# Fitting a minibinder to a STAS domain-containing protein

How can a small helical protein cover oily side chains while accommodating the acidic, basic and polar groups around them? That is the problem posed by this site on a STAS domain-containing protein from Pseudomonadota. All structures and binding effects here are predicted by computer rather than measured.

Target sequence: MVYGFLNAFWRHSRQFRTPPGVRSSMATPPIQSVALPRIVDLDALDALREALLDALHAGPVEISAAAVERMSTNGLFMLLSAAETARRAGSELSIVKTSDAVRAAIARLGLAEAFAPLSRDR

Starting minibinder: MKESVDAFVITEALIFLEEKFRSKRVKIRAAKELLEEMEEFAERRGHMSPEMERAYRELKRLLKKAIASS

This is the structural model for those sequences.
């Protein structure tokens, strides 16, 4: 099921494939920064998805959630899905900053363990 | 704005939730919140696309399955 989800997600988003520059030698592309908007709801997710896909195609991704004042459940799962997509593509995605709103949303849903590997602010 | 993308994200989020979480209470809570968010989104737009309607029904089906699997 997870594999089917990731494949459907990428097919709909203009086929994502490992670029020729990403090889067994594991060349290290520049880190891509993505800042989450203040309100992460369904209205924001289309633009966020595009930003995350562009960043993932270009290199490892660092997300700043410091500005987030409202985090939807859809937004949390998009972050988890993007992280799994990065892992499957041989890339990385991390969250380098959070906000009280994001931390509260993660805690409310019991997602602390799911998000722990993504936090890099240590 | 891409409605089919939103529908895929919502459906895939519930599938991801079912596979990653052992807590039935967390699965059910998240599914209910996802449904509420879809309803609020549809109300703001004044309609729901066919793709969004299918995702909504699939999410409800997966929620019922999660409740029944106890």
């Amino acid at each position: 099921m997870v594999y089917g989800f990731l494949n459907a997600f990428w097919r709909h988003s203009r086929q994502f494939r490992t670029p020729p520059g990403v090889r067994s030698s594991m060349a290290t592309p520049p880190i891509q920064s993505v800042a989450l908007p203040r309100i992460v709801d369904l209205d924001a997710l289309d633009a966020l998805r595009e930003a995350l896909l562009d960043a993932l195609h270009a290199g490892p991704v660092e997300i700043s959630a410091a500005a987030v004042e409202r985090m939807s459940t859809n937004g949390l799962f998009m972050l988890l899905s993007a992280a799994e997509t990065a892992r499957r593509a041989g890339s990385e995605l991390s969250i380098v900053k959070t906000s009280d709103a994001v931390r509260a949303a993660i805690a409310r849903l019991g997602l602390a363990e799911a998000f722990a590997p993504l936090s890099r602010d240590r | 704005m891409k409605e089919s993308v939103d529908a895929f994200v919502i459906t895939e989020a519930l599938i991801f939730l079912e596979e990653k979480f052992r807590s039935k209470r967390v699965k059910i809570r998240a599914a209910k919140e996802l449904l509420e968010e879809m309803e609020e989104f549809a109300e703001r737009r004044g309609h729901m696309s066919p793709e969004m309607e299918r995702a909504y029904r699939e999410l409800k089906r997966l929620l019922k399955k999660a409740i029944a699997s106890s």

The binder's first two helices face the target's hydrophobic Leu42, Phe77, Met78 and Leu80, polar Thr73 and Asn74, and charged Asp43 and Arg108. Mutations are always in the binder. Each design is made from, and compared with, the best so far, called the parent sequence.

## Thr11Phe

The binder carrying Thr11Phe is predicted to outperform the parent sequence. Neither side chain, in helix 1, holds a steady target contact, although neighboring Glu12 now packs against the target's Ser81. The benefit may be indirect, perhaps because phenylalanine suits a helix better than branched threonine. The mutation is carried forward.

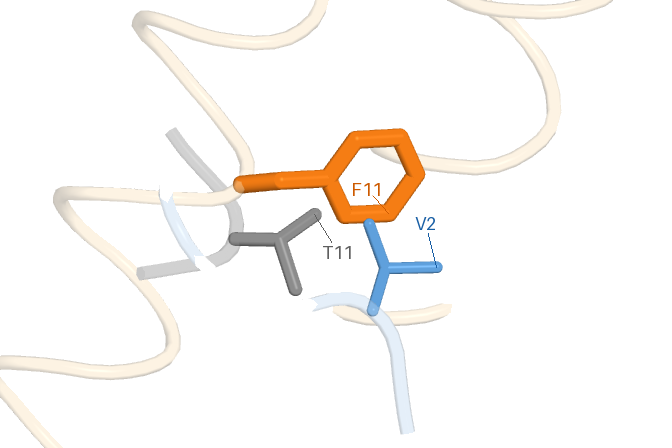
Thr11Phe near the target's Val2, with the old side chain gray, the new one orange and target residues blue. Only one of the repeated predictions is pictured each time, with dashes for its possible hydrogen bonds; the text follows the consensus of the predictions, so the two can differ.

## Phe11Leu + Val26Ala

As a result of Phe11Leu + Val26Ala, predicted affinity drops sharply. Position 11 still has no steady contact. In helix 2, Val26 grazes the target's Leu109 and Leu111, whereas the smaller alanine grazes only Leu109. The binder shifts and its Ile10 leaves the target's Leu42. Either mutation could be responsible, and both are discarded.

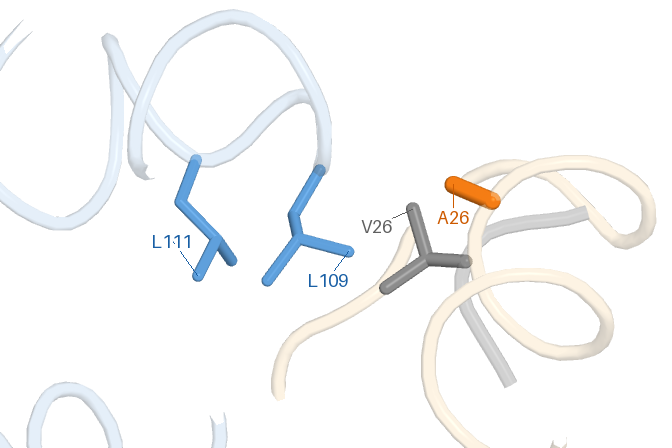
Val26Ala with the target's Leu109 and Leu111.

## Arg29Tyr + Leu34Gln

The Arg29Tyr + Leu34Gln variant looks, in the model, like a far worse binder. In helix 2, Tyr29 still hydrogen-bonds to the target's Arg108, and Gln34 adds a hydrogen bond to the target's Asn74. However, binder Lys20 loses its salt bridge to target Glu84, and binder Glu37 approaches the like-charged target Asp41. These changes may outweigh the new bond, and the pair is dropped.

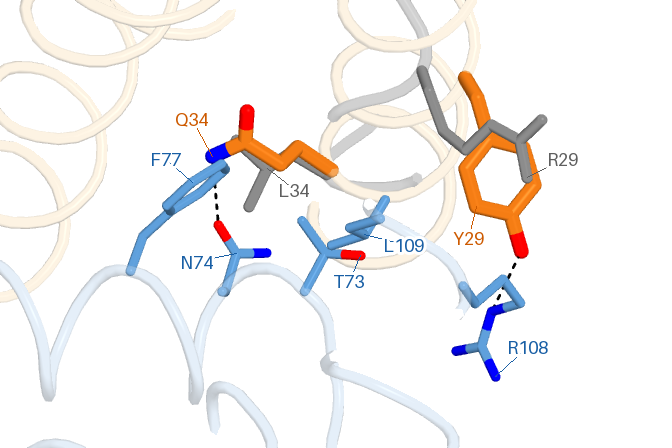
Arg29Tyr and Leu34Gln with the target's Thr73, Asn74, Phe77, Arg108 and Leu109.

## Phe8Tyr + Arg29Glu

With Phe8Tyr + Arg29Glu, computed binding deteriorates severely, and the model cannot place the binder reliably. In the parent sequence, Phe8 in helix 1 brushes the target's Arg49, while Arg29 donates a hydrogen bond to the target's Arg108 backbone. Glutamate cannot donate that bond, but the cause remains uncertain. Neither mutation is kept.

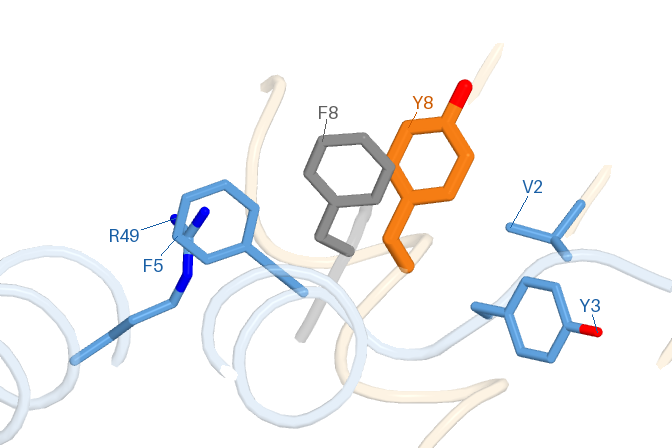
Phe8Tyr, laid onto the parent sequence's pose, with the target's Val2, Tyr3, Phe5 and Arg49.

## Glu37Asp

Predicted affinity following Glu37Asp turns out much lower, again without a trustworthy bound structure. Glu37, in helix 2, hydrogen-bonds to the target's Thr73 and to the backbone of Thr73 and Asn74. Aspartate has the same charge but is one methylene shorter, so reach probably matters here. Glutamate stays.

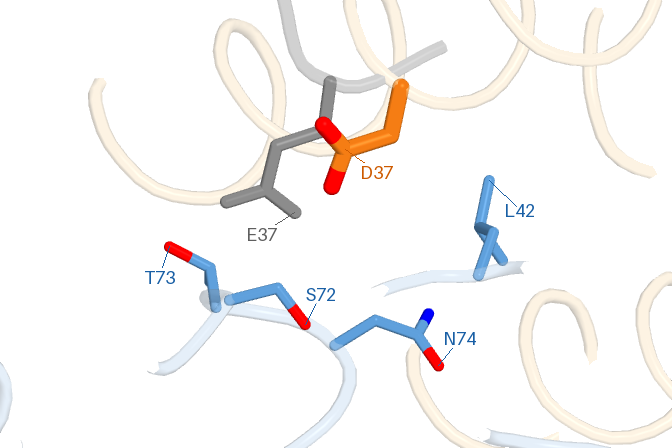
Glu37Asp with the target's Leu42, Ser72, Thr73 and Asn74.

## Asp6Phe + Leu17Gln

The design bearing Asp6Phe + Leu17Gln is expected to underperform the parent sequence. Phe6, in the loop before helix 1, reaches the target's Leu42, but polar Gln17 gives up leucine's packing on the target's Phe77. The binder moves, and its Val9 leaves the target's Met78. The new hydrophobic contact apparently fails to repay these losses, and the design is set aside.

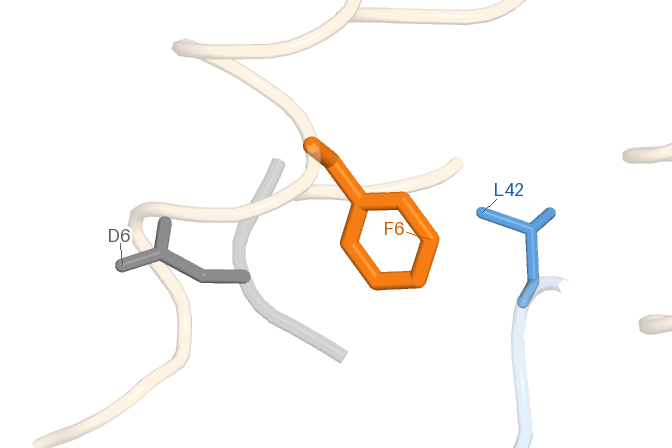
Asp6Phe beside the target's Leu42, with the old binder laid onto the new pose.

## Phe41Val

Phe41Val causes a large decrease in predicted affinity. The helix 2 phenylalanine spans the target's Leu42 and Asp43, whereas valine reaches only Leu42, and binder Ile10 loses its hold on that leucine too. Hydrophobicity without sufficient size seems inadequate here, so the mutation is rejected.

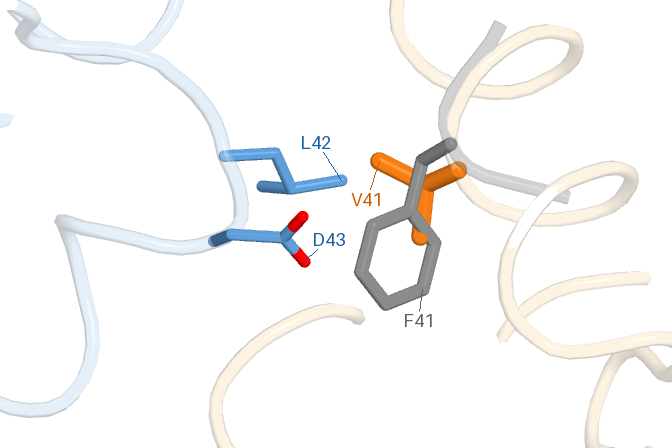
Phe41Val with the target's Leu42 and Asp43.

## Val9Ile + Leu17Ile

The Val9Ile + Leu17Ile variant is modelled as a worse binder. In helix 1, Ile9 adds packing on the target's Leu45 and Arg49 but loses valine's backbone hydrogen bond to the target's Asn74. Ile17 still touches the target's Phe77. Even conservative swaps may disturb a close fit, and neither is retained.

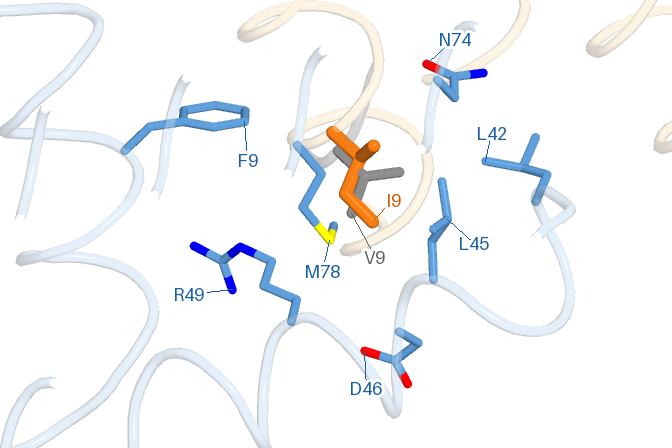
Val9Ile with the target's Leu45, Arg49, Asn74 and Met78.

## Phe16Ser + Glu18Lys

With Phe16Ser + Glu18Lys, predicted binding holds about steady. In helix 1, Phe16 covers the target's Phe77, Leu80 and Ser81, while serine touches only Phe77. Position 18 has no steady contact either way. The ring may be dispensable, or the lysine may compensate. The parent sequence stands.

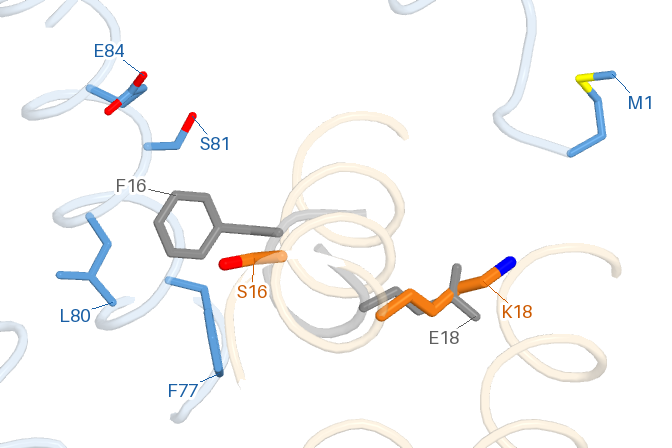
Phe16Ser and Glu18Lys with the target's Phe77, Leu80, Ser81 and Glu84.

## Phe41Trp + His47Tyr

Computed affinity after Phe41Trp + His47Tyr comes out higher. Trp41 keeps the packing on the target's Leu42 and adds a hydrogen bond to the target's Asp43. Its indole, a large ring with an NH donor, plausibly suits this oily and acidic pair. Binder Glu12 also gains a salt bridge to target Arg49. Tyr47, in a loop, has no steady contact but cannot be ruled out as a contributor. Both mutations are carried forward.

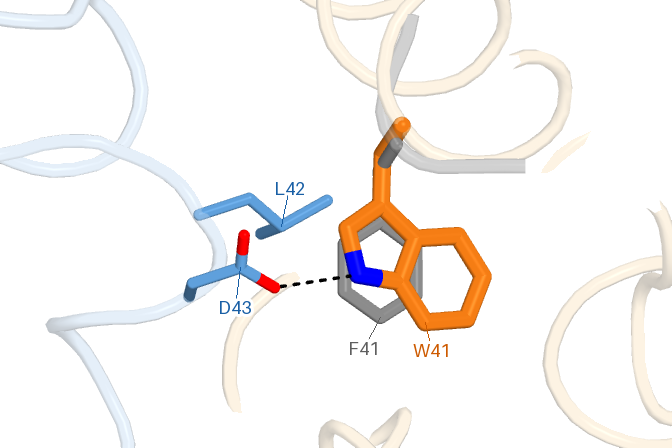
Phe41Trp with the target's Leu42 and Asp43.

## Glu19Ile + Arg44Phe

The binder with Glu19Ile + Arg44Phe is predicted to fall far short of the parent sequence. Ile19 gives helix 1 a contact with the target's Tyr3, but Phe44 in helix 2 forfeits arginine's salt bridge to the target's Asp43. Backbone hydrogen bonds from binder Asp6 and Val9 also disappear. The lost charge pair is a plausible cause, and the design is abandoned.

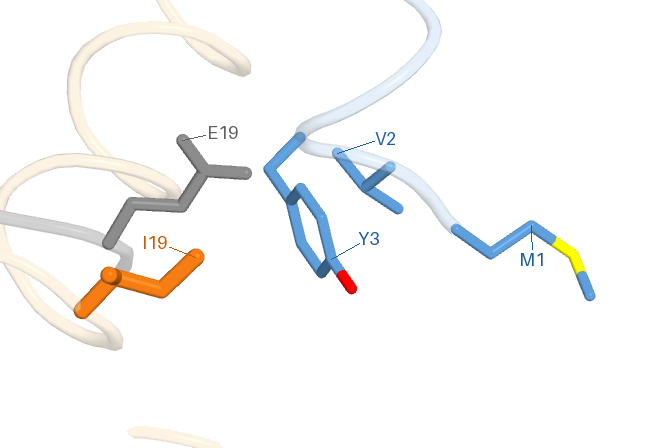
Glu19Ile with the target's Met1, Val2 and Tyr3.

## Phe16Tyr

As a result of Phe16Tyr, modelled affinity falls steeply. Tyrosine keeps the packing on the target's Phe77, Leu80 and Ser81 but loses Glu84, and binder Phe21 slips off Leu80. These modest changes do not explain so large an effect. Phenylalanine remains.

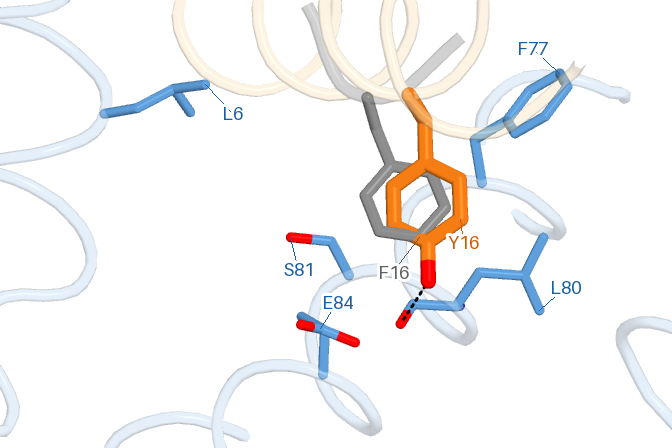
Phe16Tyr with the target's Phe77, Leu80, Ser81 and Glu84.

## Phe8Leu

The Phe8Leu variant is predicted to be a better binder. Phe8 has no steady contact in the current parent sequence, and leucine only skims the target's Arg49. Binder Lys2 gains a salt bridge to target Asp46, and binder Arg29 recovers its hydrogen bond to the target's Arg108 backbone. The smaller side chain may let the binder settle more favorably. Leu8 is carried forward.

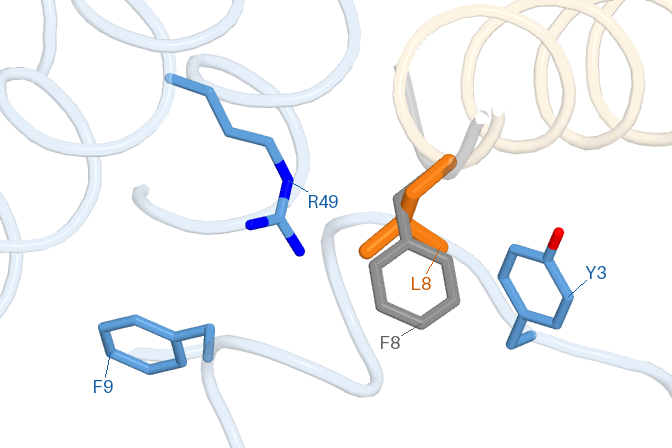
Phe8Leu with the target's Tyr3, Phe9 and Arg49.

## Phe16Leu + Lys20Gln

With Phe16Leu + Lys20Gln, computed binding stays roughly level. Leu16 preserves most of the ring's packing. Gln20, near the end of helix 1, gives up a salt bridge to the target's Glu84 but also removes a positive charge near the target's Arg87 and Arg88. Those effects may cancel, and the pair is not adopted.

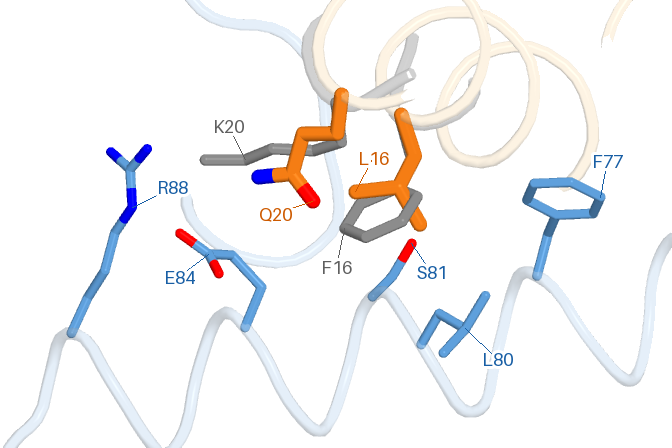
Phe16Leu and Lys20Gln with the target's Phe77, Leu80, Ser81, Glu84 and Arg88.

## Glu12Gln + Glu33Lys

Predicted affinity following Glu12Gln + Glu33Lys is essentially unchanged. Gln12 trades a salt bridge with the target's Arg49 for packing on the target's Phe9 and Met78. In helix 2, Lys33 turns a salt bridge with the target's Arg108 into a like-charge encounter. New packing of binder Leu8 and Val9 on target Phe9 may offset this. Both glutamates stay.

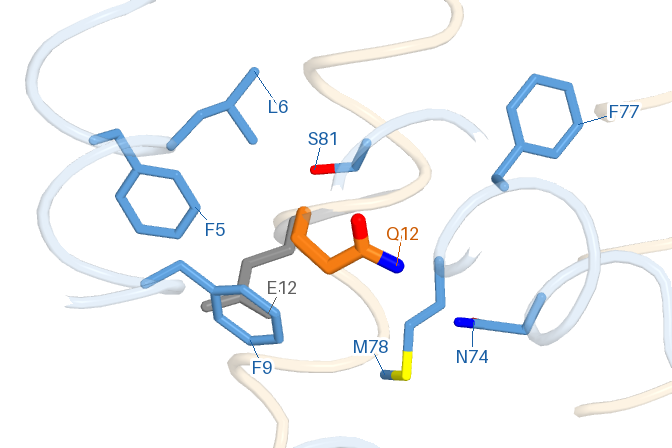
Glu12Gln with the target's Phe5, Phe9 and Met78.

## Val5Ser + Trp41Leu

The design carrying Val5Ser + Trp41Leu is expected to bind far less well than the parent sequence. Ser5, in the opening loop, exchanges packing on the target's Leu42 for a hydrogen bond to the target's Asp46. Leu41 touches Leu42 but loses Asp43, as valine did. This fits a preference for a large ring at position 41, though Ser5 may share the blame. Both are discarded.

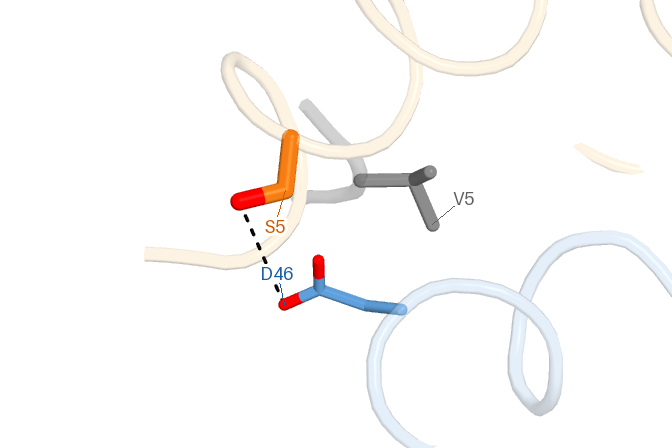
Val5Ser beside the target's Asp46, with the old binder laid onto the new pose.

## Phe21Ile + Arg45Lys

As a result of Phe21Ile + Arg45Lys, predicted affinity increases. In the loop after helix 1, Ile21 keeps the target's Phe77 but releases Leu80, Leu111 and Ala114, and binder Val26 now packs on Leu111. In helix 2, Lys45 forms a salt bridge with the target's Asp43, which arginine only grazed. Repacking, charge pairing or both could account for the gain. The pair is carried forward.

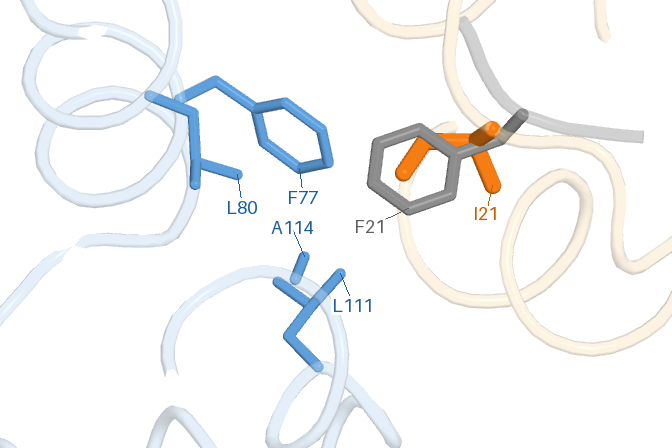
Phe21Ile with the target's Phe77, Leu80, Leu111 and Ala114.

## Phe16Tyr + Glu58Arg

The Phe16Tyr + Glu58Arg variant looks neither better nor worse in the prediction. Tyr16 packs on the same target residues as phenylalanine, and position 58, in helix 3, has no steady contact. The earlier tyrosine penalty does not recur, perhaps because the parent sequence has changed or because Arg58 compensates. Neither mutation is taken up.

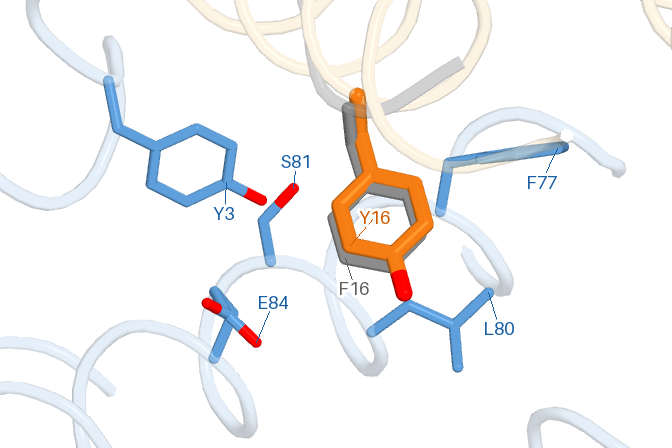
Phe16Tyr with the target's Phe77, Leu80, Ser81 and Glu84.

## Leu17Phe + Leu34Phe

With Leu17Phe + Leu34Phe, modelled binding deteriorates markedly. Both rings meet the target's Phe77, with Phe17 also reaching Leu80 and Phe34 leaving Thr73. Binder Asp6 and Val9 lose their backbone hydrogen bonds to the target, suggesting that the added bulk unsettles the fit. Both leucines are retained.

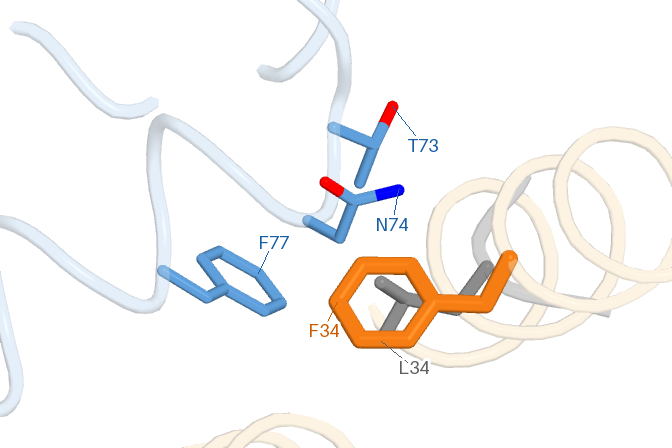
Leu34Phe with the target's Thr73, Asn74 and Phe77.

## The resulting binder

The best design combines Phe8Leu + Thr11Phe + Phe21Ile + Phe41Trp + Arg45Lys + His47Tyr. It is predicted to bind far better than the starting minibinder, with a confidently modelled interface.

Its sequence: MKESVDALVIFEALIFLEEKIRSKRVKIRAAKELLEEMEEWAERKGYMSPEMERAYRELKRLLKKAIASS

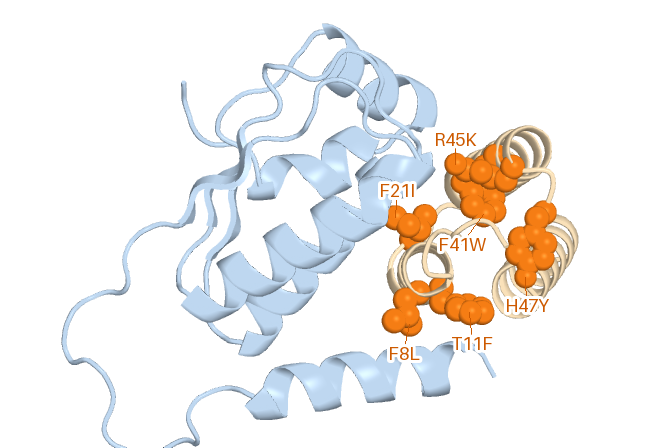
The whole complex, with the target pale blue, the binder pale orange and side chains that differ from the start as orange spheres.

## What the predictions favor

The predictions favor a hydrophobic cradle for the target's Phe77, formed by binder Ala13, Phe16, Leu17, Ile21 and Ala30. Position 16 accepts several side chains in paired mutations, although tyrosine depends on context. Every design replacing Leu17, Arg29 or Leu34 fares worse, always alongside a second mutation, so keeping them is prudent. Along helix 1, Leu8 and Phe11 are favored, and both end up against the target's Phe5.

The clearest preferences are a full-length glutamate at binder position 37, for the target's Thr73 and Asn74, and a large aromatic at 41, for the target's Leu42 and Asp43. The best design uses tryptophan there, with Arg44 and Lys45 supplying positive charge to Asp43. The salt bridges from binder Glu12, Lys20 and Glu33 appear more negotiable.

The predictions argue against shortening position 37, putting an aliphatic residue at 41, or crowding the target's Phe77 with extra rings. They also caution against mutations that add local contacts while breaking the backbone hydrogen bonds of binder Asp6 and Val9.